# Nanobody side-chain swaps against a bacterial HPt domain-containing protein

The target was an HPt domain-containing protein from bacteria.

Target sequence: MEWVDRKVLQQLAEDIGPDMLPVVIAVFIEEVGEQLSQLRPLYEQGEWEALARVAHSMKSSCGSYGAMTSYQQVMALEMASKQADVAEAERQLQLLEASLPQVLAFLTDYQ

Starting nanobody, numbered sequentially along the chain: EVQLVESGGGLVQAGGSLRLSCVASGIWYWADLIAWYRQPPGNERDWVATITQEPAKNADSVKGRFTVSRDNAKNTLYLQMNSLEPEDTATYYCWDAAPVIWGQGTLVTVSS

Nothing was tested in an assay, so all structures and effects on binding are a model's predictions.

## CDR3 and CDR1 along the target helices

The first trial, A98M in CDR3, was expected to enhance affinity greatly. The binder's Ala98 had only grazed target Glu31 and Ser61, whereas methionine lay against both and also reached Val27 and Phe28. Its long, flexible, nonpolar side chain probably covered hydrophobic surface that alanine was too short to reach. This variant became the parent sequence, the running best on which further swaps were made.

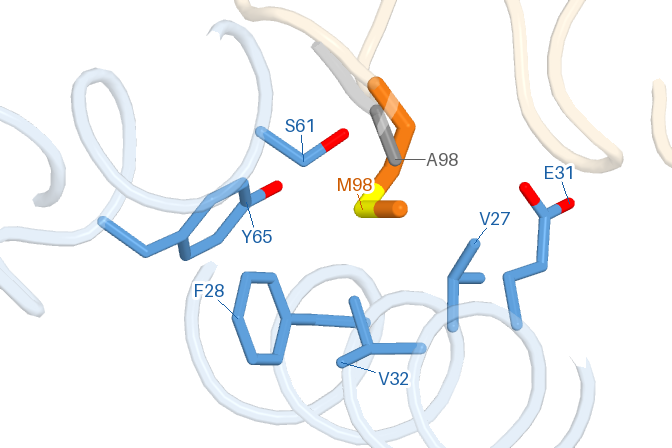
The A98M swap near Val27, Phe28, Glu31 and Ser61, with the old side chain in gray, the new one in orange and target residues in blue. Only one of the repeated predictions is pictured each time, with dashes for its possible hydrogen bonds; only those that persist from model to model count as bonds in the text.

At the neighboring position, A97M was inferior by the score. Ala97 rested against target Val24 and formed a backbone hydrogen bond to Tyr65. Methionine kept both and added Val27 and Phe28, while an unfavorable approach between binder Asp32 and target Glu30 disappeared. These apparent gains did not explain the result, although Met98 already occupied the same patch and a second large side chain may have crowded it.

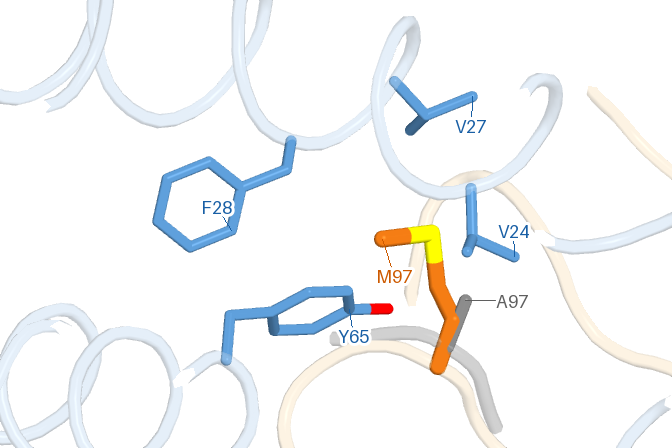
A97M with target Val24, Val27, Phe28 and Tyr65.

With L33R in CDR1, the modelled interaction became much weaker. Leu33 had lain across target Val23, Val24 and Val27. Of these, arginine retained only Val27, and it formed a salt bridge with Glu31; the like-charge pairing of binder Asp32 with target Glu30 was again absent. The salt bridge apparently did not repay the cost of placing a charged group beside a nonpolar surface.

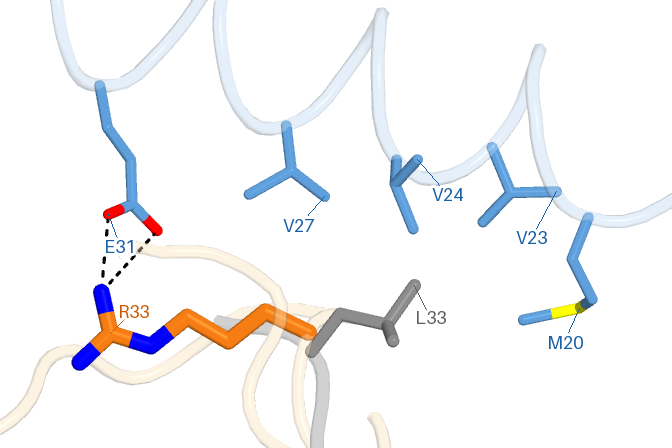
L33R with target Val23, Val24, Val27 and Glu31.

The CDR3 swap V100I was expected to reduce affinity. Like valine, isoleucine touched target Leu12, Ser64 and Tyr65 and made a backbone hydrogen bond to Ser64. However, binder Ala97 lost its contact with target Val24. The extra methylene group found no new partner and may have nudged the loop out of its close fit.

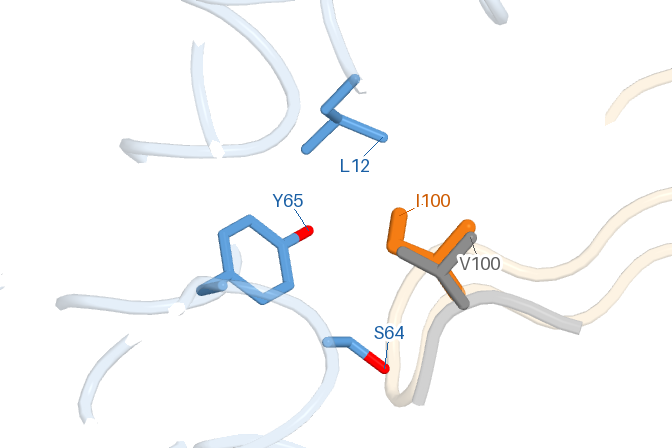
V100I with target Leu12, Ser64 and Tyr65.

M98E was far inferior by the score. The model could not place this variant on the target with confidence, so no new contacts could be assigned. Methionine had sat among target Val27, Phe28, Glu31 and Ser61. A carboxylate there would face both hydrophobic side chains and another negative charge, a plausible reason for the loss.

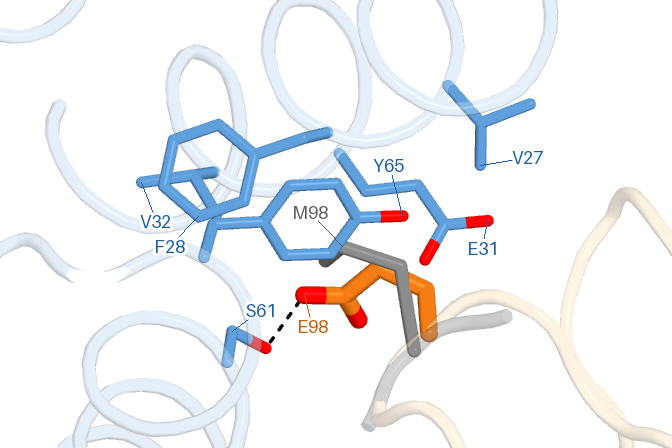
M98E with target Val27, Phe28, Glu31 and Ser61.

Back in CDR1, L33I weakened the modelled interaction. Isoleucine kept leucine's contact with target Val27 but not those with Val23 and Val24, and the binder's framework residue Trp47 lost touch with target Met20. The two isomers are similarly hydrophobic, so the difference probably came from shape: isoleucine branches closer to the backbone, which may have altered how this parent sequence sat on the helix.

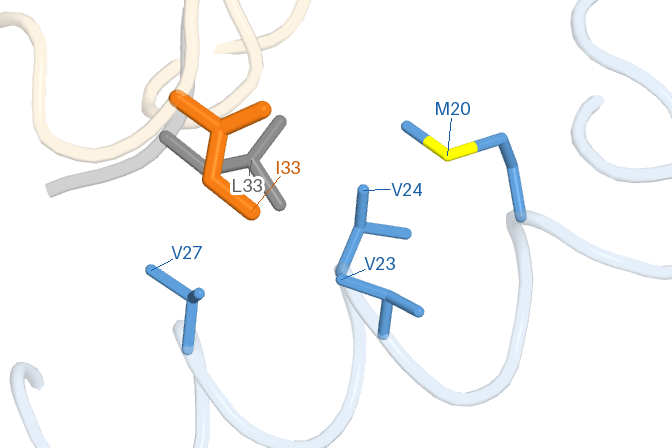
L33I with target Met20, Val23, Val24 and Val27.

A large reduction in affinity was predicted for A97I. Alanine had fitted against target Val24 while its backbone bonded to Tyr65, but the isoleucine variant yielded no reliable binding arrangement. Together with A97M, this suggested that position 97 had little spare room, particularly for bulk next to the backbone. Met98 remained the only swap carried forward.

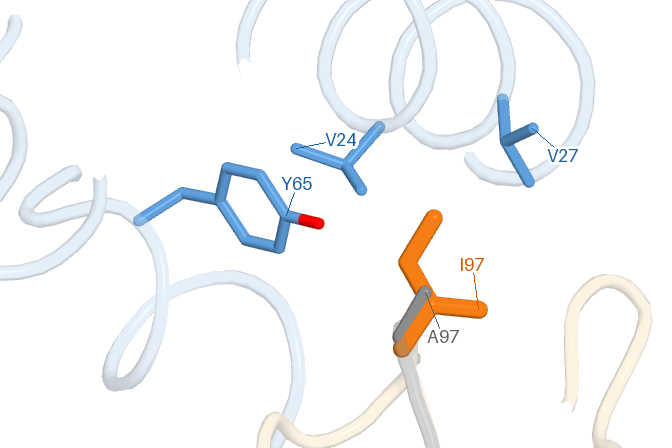
A97I with target Val24, Val27 and Tyr65.

## CDR1 near target Glu31 and Val27

A31L left the modelled interaction about as strong as before. The binder's Ala31 had made only a glancing contact with target Glu31, and leucine made no lasting contact at all. Binder Asp32 no longer sat near target Glu30, without evident benefit. Position 31 seemed to lie at the rim, where added hydrophobic bulk had nothing to cover, and alanine was retained.

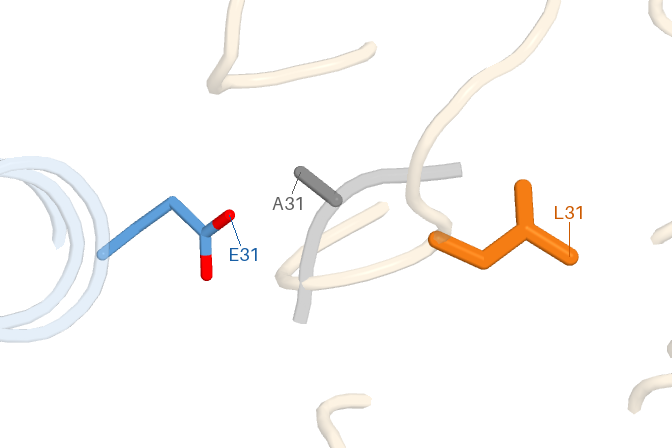
A31L with target Glu31.

The next trial, L33H, was inferior by the score. Histidine touched target Val27 but gave up leucine's contacts with Val23 and Val24. Binder Trp47 again left target Met20, and the like-charge approach of Asp32 to target Glu30 also disappeared. A flat, polar ring was probably a poorer match than leucine for this aliphatic surface.

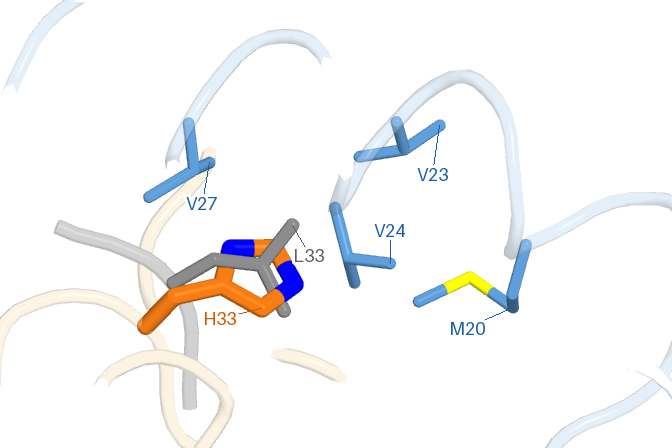
L33H with target Met20, Val23, Val24 and Val27.

Shortening the same side chain with L33V was also expected to reduce affinity. Valine still reached target Val23 and Val27, but not Val24. As with isoleucine and histidine, the contact between binder Trp47 and target Met20 was lost. This recurring change suggested that, in this parent sequence, residue 33 influenced the seating of the nearby framework as well as its own contacts.

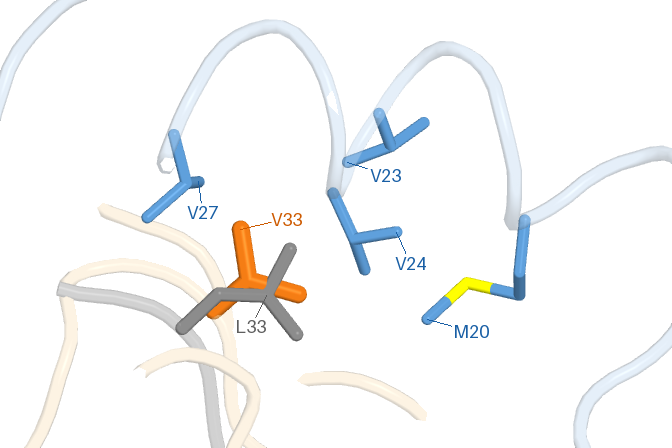
L33V with target Met20, Val23, Val24 and Val27.

## CDR3 between target Ile16 and Ser64

The modelled interaction weakened sharply with W95V, at the base of CDR3. Tryptophan had spanned target Ile16 and Val24, whereas valine made no persistent contact with the target. Binder Trp102 also lost its contact with target Asp15, and Asp32 was no longer close to target Glu30. Although hydrophobic, valine was probably too short to fill the space left by the indole ring.

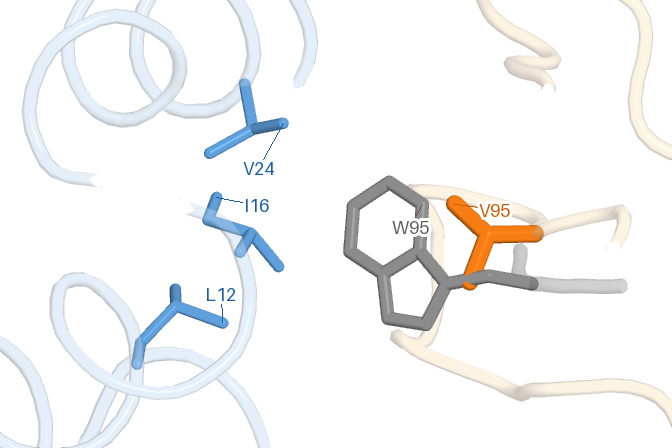
W95V with target Leu12, Ile16 and Val24.

V100A scored about level with the parent sequence and was not carried forward. Alanine preserved the backbone hydrogen bond to target Ser64 and the contact with Tyr65, but lost valine's side-chain packing against Leu12 and Ser64. That packing therefore seemed dispensable, and the position tolerated a smaller residue more readily than it had tolerated isoleucine.

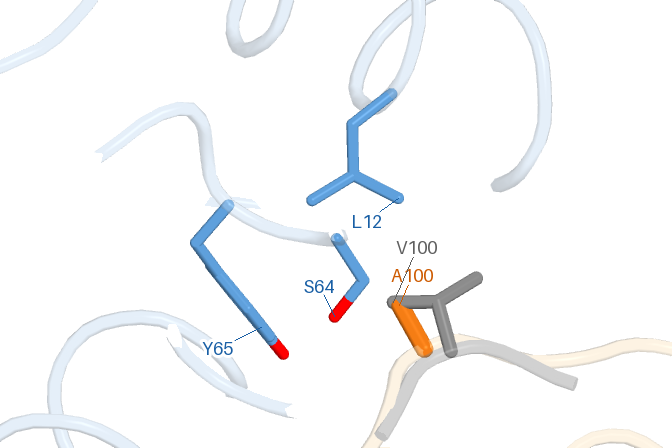
V100A with target Leu12, Ser64 and Tyr65.

W95F was expected to enhance affinity. Phenylalanine touched target Ile16 and Val24, just as tryptophan had, so the contacts alone did not account for the gain. One possibility is that the smaller, wholly nonpolar ring fitted more comfortably while keeping the reach that valine lacked. The parent sequence now carried both Phe95 and Met98.

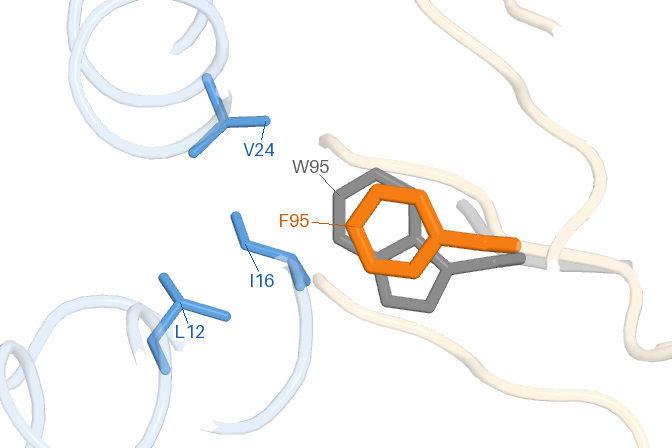
W95F with target Leu12, Ile16 and Val24.

Against this new parent sequence, P99S was inferior by the score. Proline had rested on target Ser60; serine instead made a backbone hydrogen bond to Ser64, while binder Val100 lost its own bond to that residue. Binder Met98 exchanged packing against target Ser61 for a backbone hydrogen bond, and Trp102 lost contact with target Asp15. Proline restricts the backbone and has no amide hydrogen to donate, so replacing it probably let the loop settle into a less favorable arrangement.

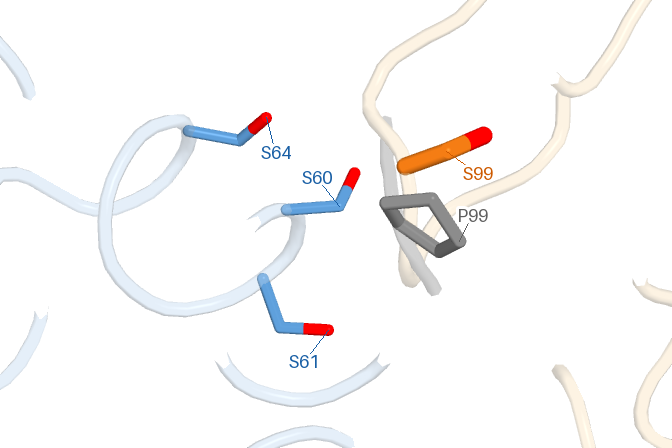
P99S with target Ser60, Ser61 and Ser64.

P99R made the modelled interaction far weaker. Arginine likewise traded proline's contact with target Ser60 for a backbone hydrogen bond to Ser64. The Val100 bond to target Ser64, the Met98 contact with target Ser61 and the Trp102 contact with target Asp15 were all lost again. This time Met98 gained no hydrogen bond in return, and the long charged side chain found no partner, which may explain the larger penalty.

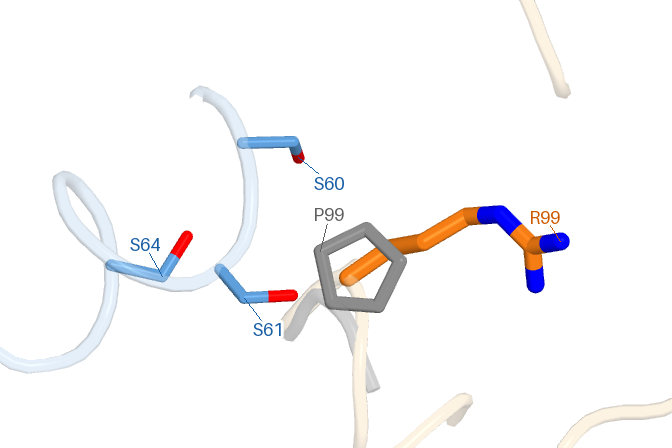
P99R with target Ser60, Ser61 and Ser64.

## The three loops, from target Met20 to Tyr65

In CDR2, T50I was expected to leave affinity essentially unchanged. Threonine had only brushed target Met20, while isoleucine settled against it, and binder Asp32 gained a backbone hydrogen bond to target Glu31. A nonpolar side chain is a reasonable partner for methionine, but the added contacts brought no clear advantage, so Thr50 stayed.

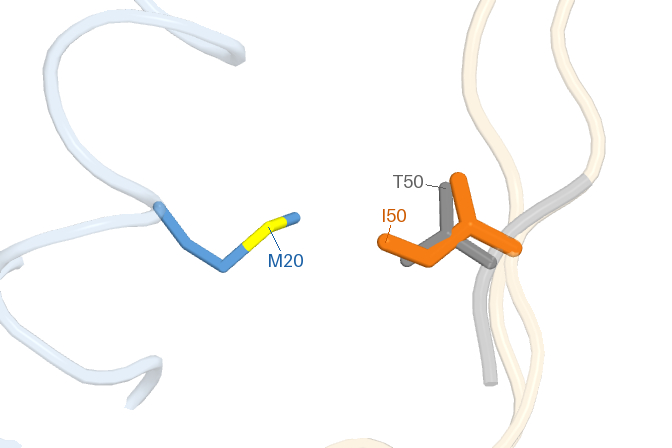
T50I with target Met20.

The CDR3 swap V100Q was markedly inferior by the score. Glutamine still touched target Leu12, Ser64 and Tyr65, but a side-chain hydrogen bond to the Ser64 backbone replaced the bond made by valine's main chain. Binder Trp102 also lost target Asp15. Taken with the alanine and isoleucine variants, this suggested a site that disfavored anything larger than valine, with a further cost for a polar amide beside Leu12 and Tyr65.

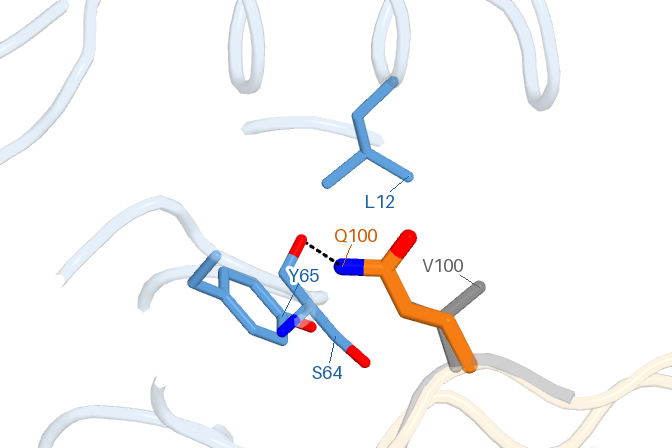
V100Q with target Leu12, Ser64 and Tyr65.

M98R was expected to reduce affinity greatly. In this parent sequence, methionine contacted target Val27, Phe28, Glu31, Ser61 and Tyr65. Arginine stayed against Glu31 and Ser61, formed a salt bridge with Glu31 and hydrogen-bonded to Gln35, Ser57 and Ser61, but abandoned Val27, Phe28 and Tyr65. Since both charges fared badly here, nonpolar coverage appeared to matter more than polar bonds, which must first displace water.

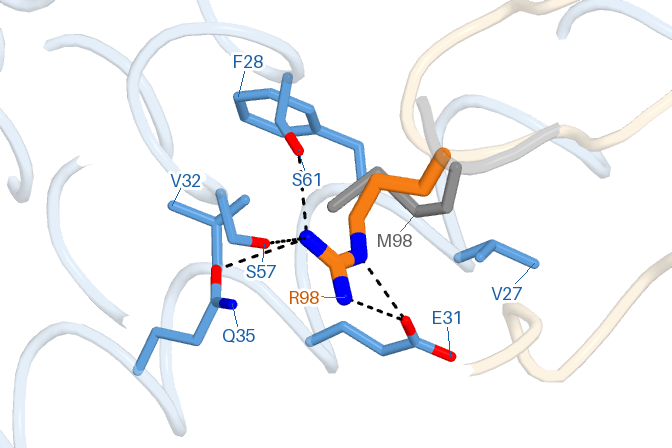
M98R with target Val27, Phe28, Glu31, Gln35, Ser57 and Ser61.

When L33I was tried again in CDR1, now alongside Phe95, the modelled interaction grew stronger. Leucine had touched target Val24 and Val27 in this background, whereas isoleucine had no consistent target contact, so direct contacts did not explain the improvement. The parent sequence differed from that of the earlier L33I trial only by W95F, suggesting that the preference at position 33 depended on residue 95, perhaps through packing within the nanobody. The swap was kept.

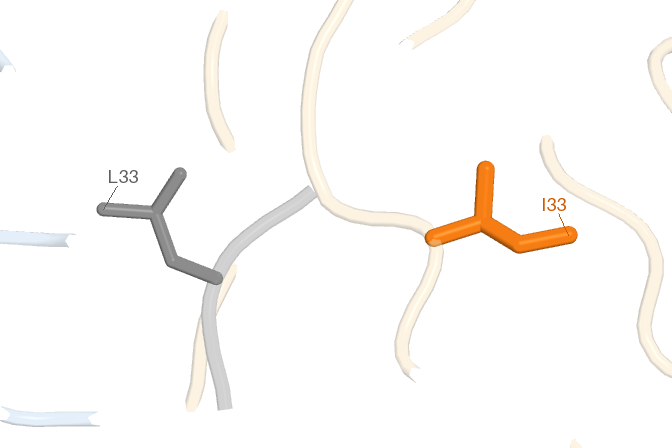
L33I with the old binder laid onto the new pose and no target residue close enough to be drawn.

## The complex as a whole

The best design combined L33I, W95F and A98M. It was far superior to the starting nanobody by the score, and its interface was predicted with confidence.

Final sequence: EVQLVESGGGLVQAGGSLRLSCVASGIWYWADIIAWYRQPPGNERDWVATITQEPAKNADSVKGRFTVSRDNAKNTLYLQMNSLEPEDTATYYCFDAMPVIWGQGTLVTVSS

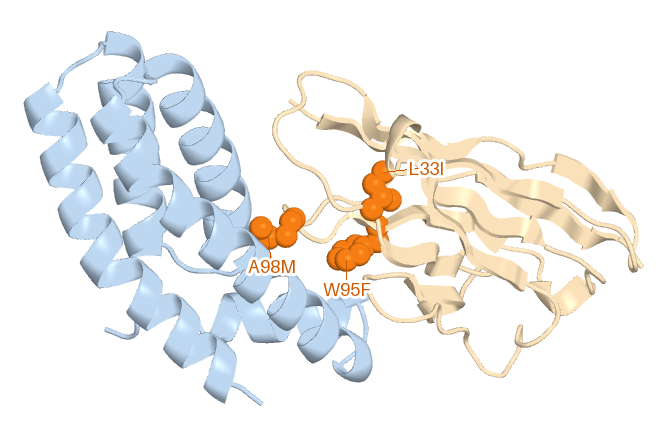
The whole final complex, with the target in pale blue, the binder in pale orange and side chains that differ from the start as orange spheres.

## What the predictions favor at this site

CDR3 carried most of the modelled interface, lying against a largely hydrophobic surface on the target's helices. The predictions favored a long, flexible, nonpolar residue at binder position 98, where methionine covered target Val27 and Phe28. Position 95 needed enough reach to span target Ile16 and Val24, with phenylalanine preferred to tryptophan. Position 97 was best left as alanine and position 99 as proline, while position 100 accepted valine or alanine. These compact residues went with the backbone hydrogen bonds from binder residue 97 to target Tyr65 and from residue 100 to target Ser64.

Around this core, binder Tyr37 and Trp102 touched target Ile16, and Tyr37 also hydrogen-bonded to its backbone. Binder Trp47 and Thr50 met target Met20, and Trp30 lay against target Glu31, though the framework residues and Trp30 were never varied. Position 33 favored an aliphatic residue suited to its background: leucine with Trp95, isoleucine with Phe95. Added hydrophobic bulk at positions 31 and 50 made little difference.

The predictions argued against enlarging positions 97 and 100, shrinking position 95 to valine, replacing Pro99, or putting a charge at position 33 or 98. Even a salt bridge to target Glu31 did not compensate, and the designs that scored best covered the target's nonpolar surface with closely fitting, uncharged side chains.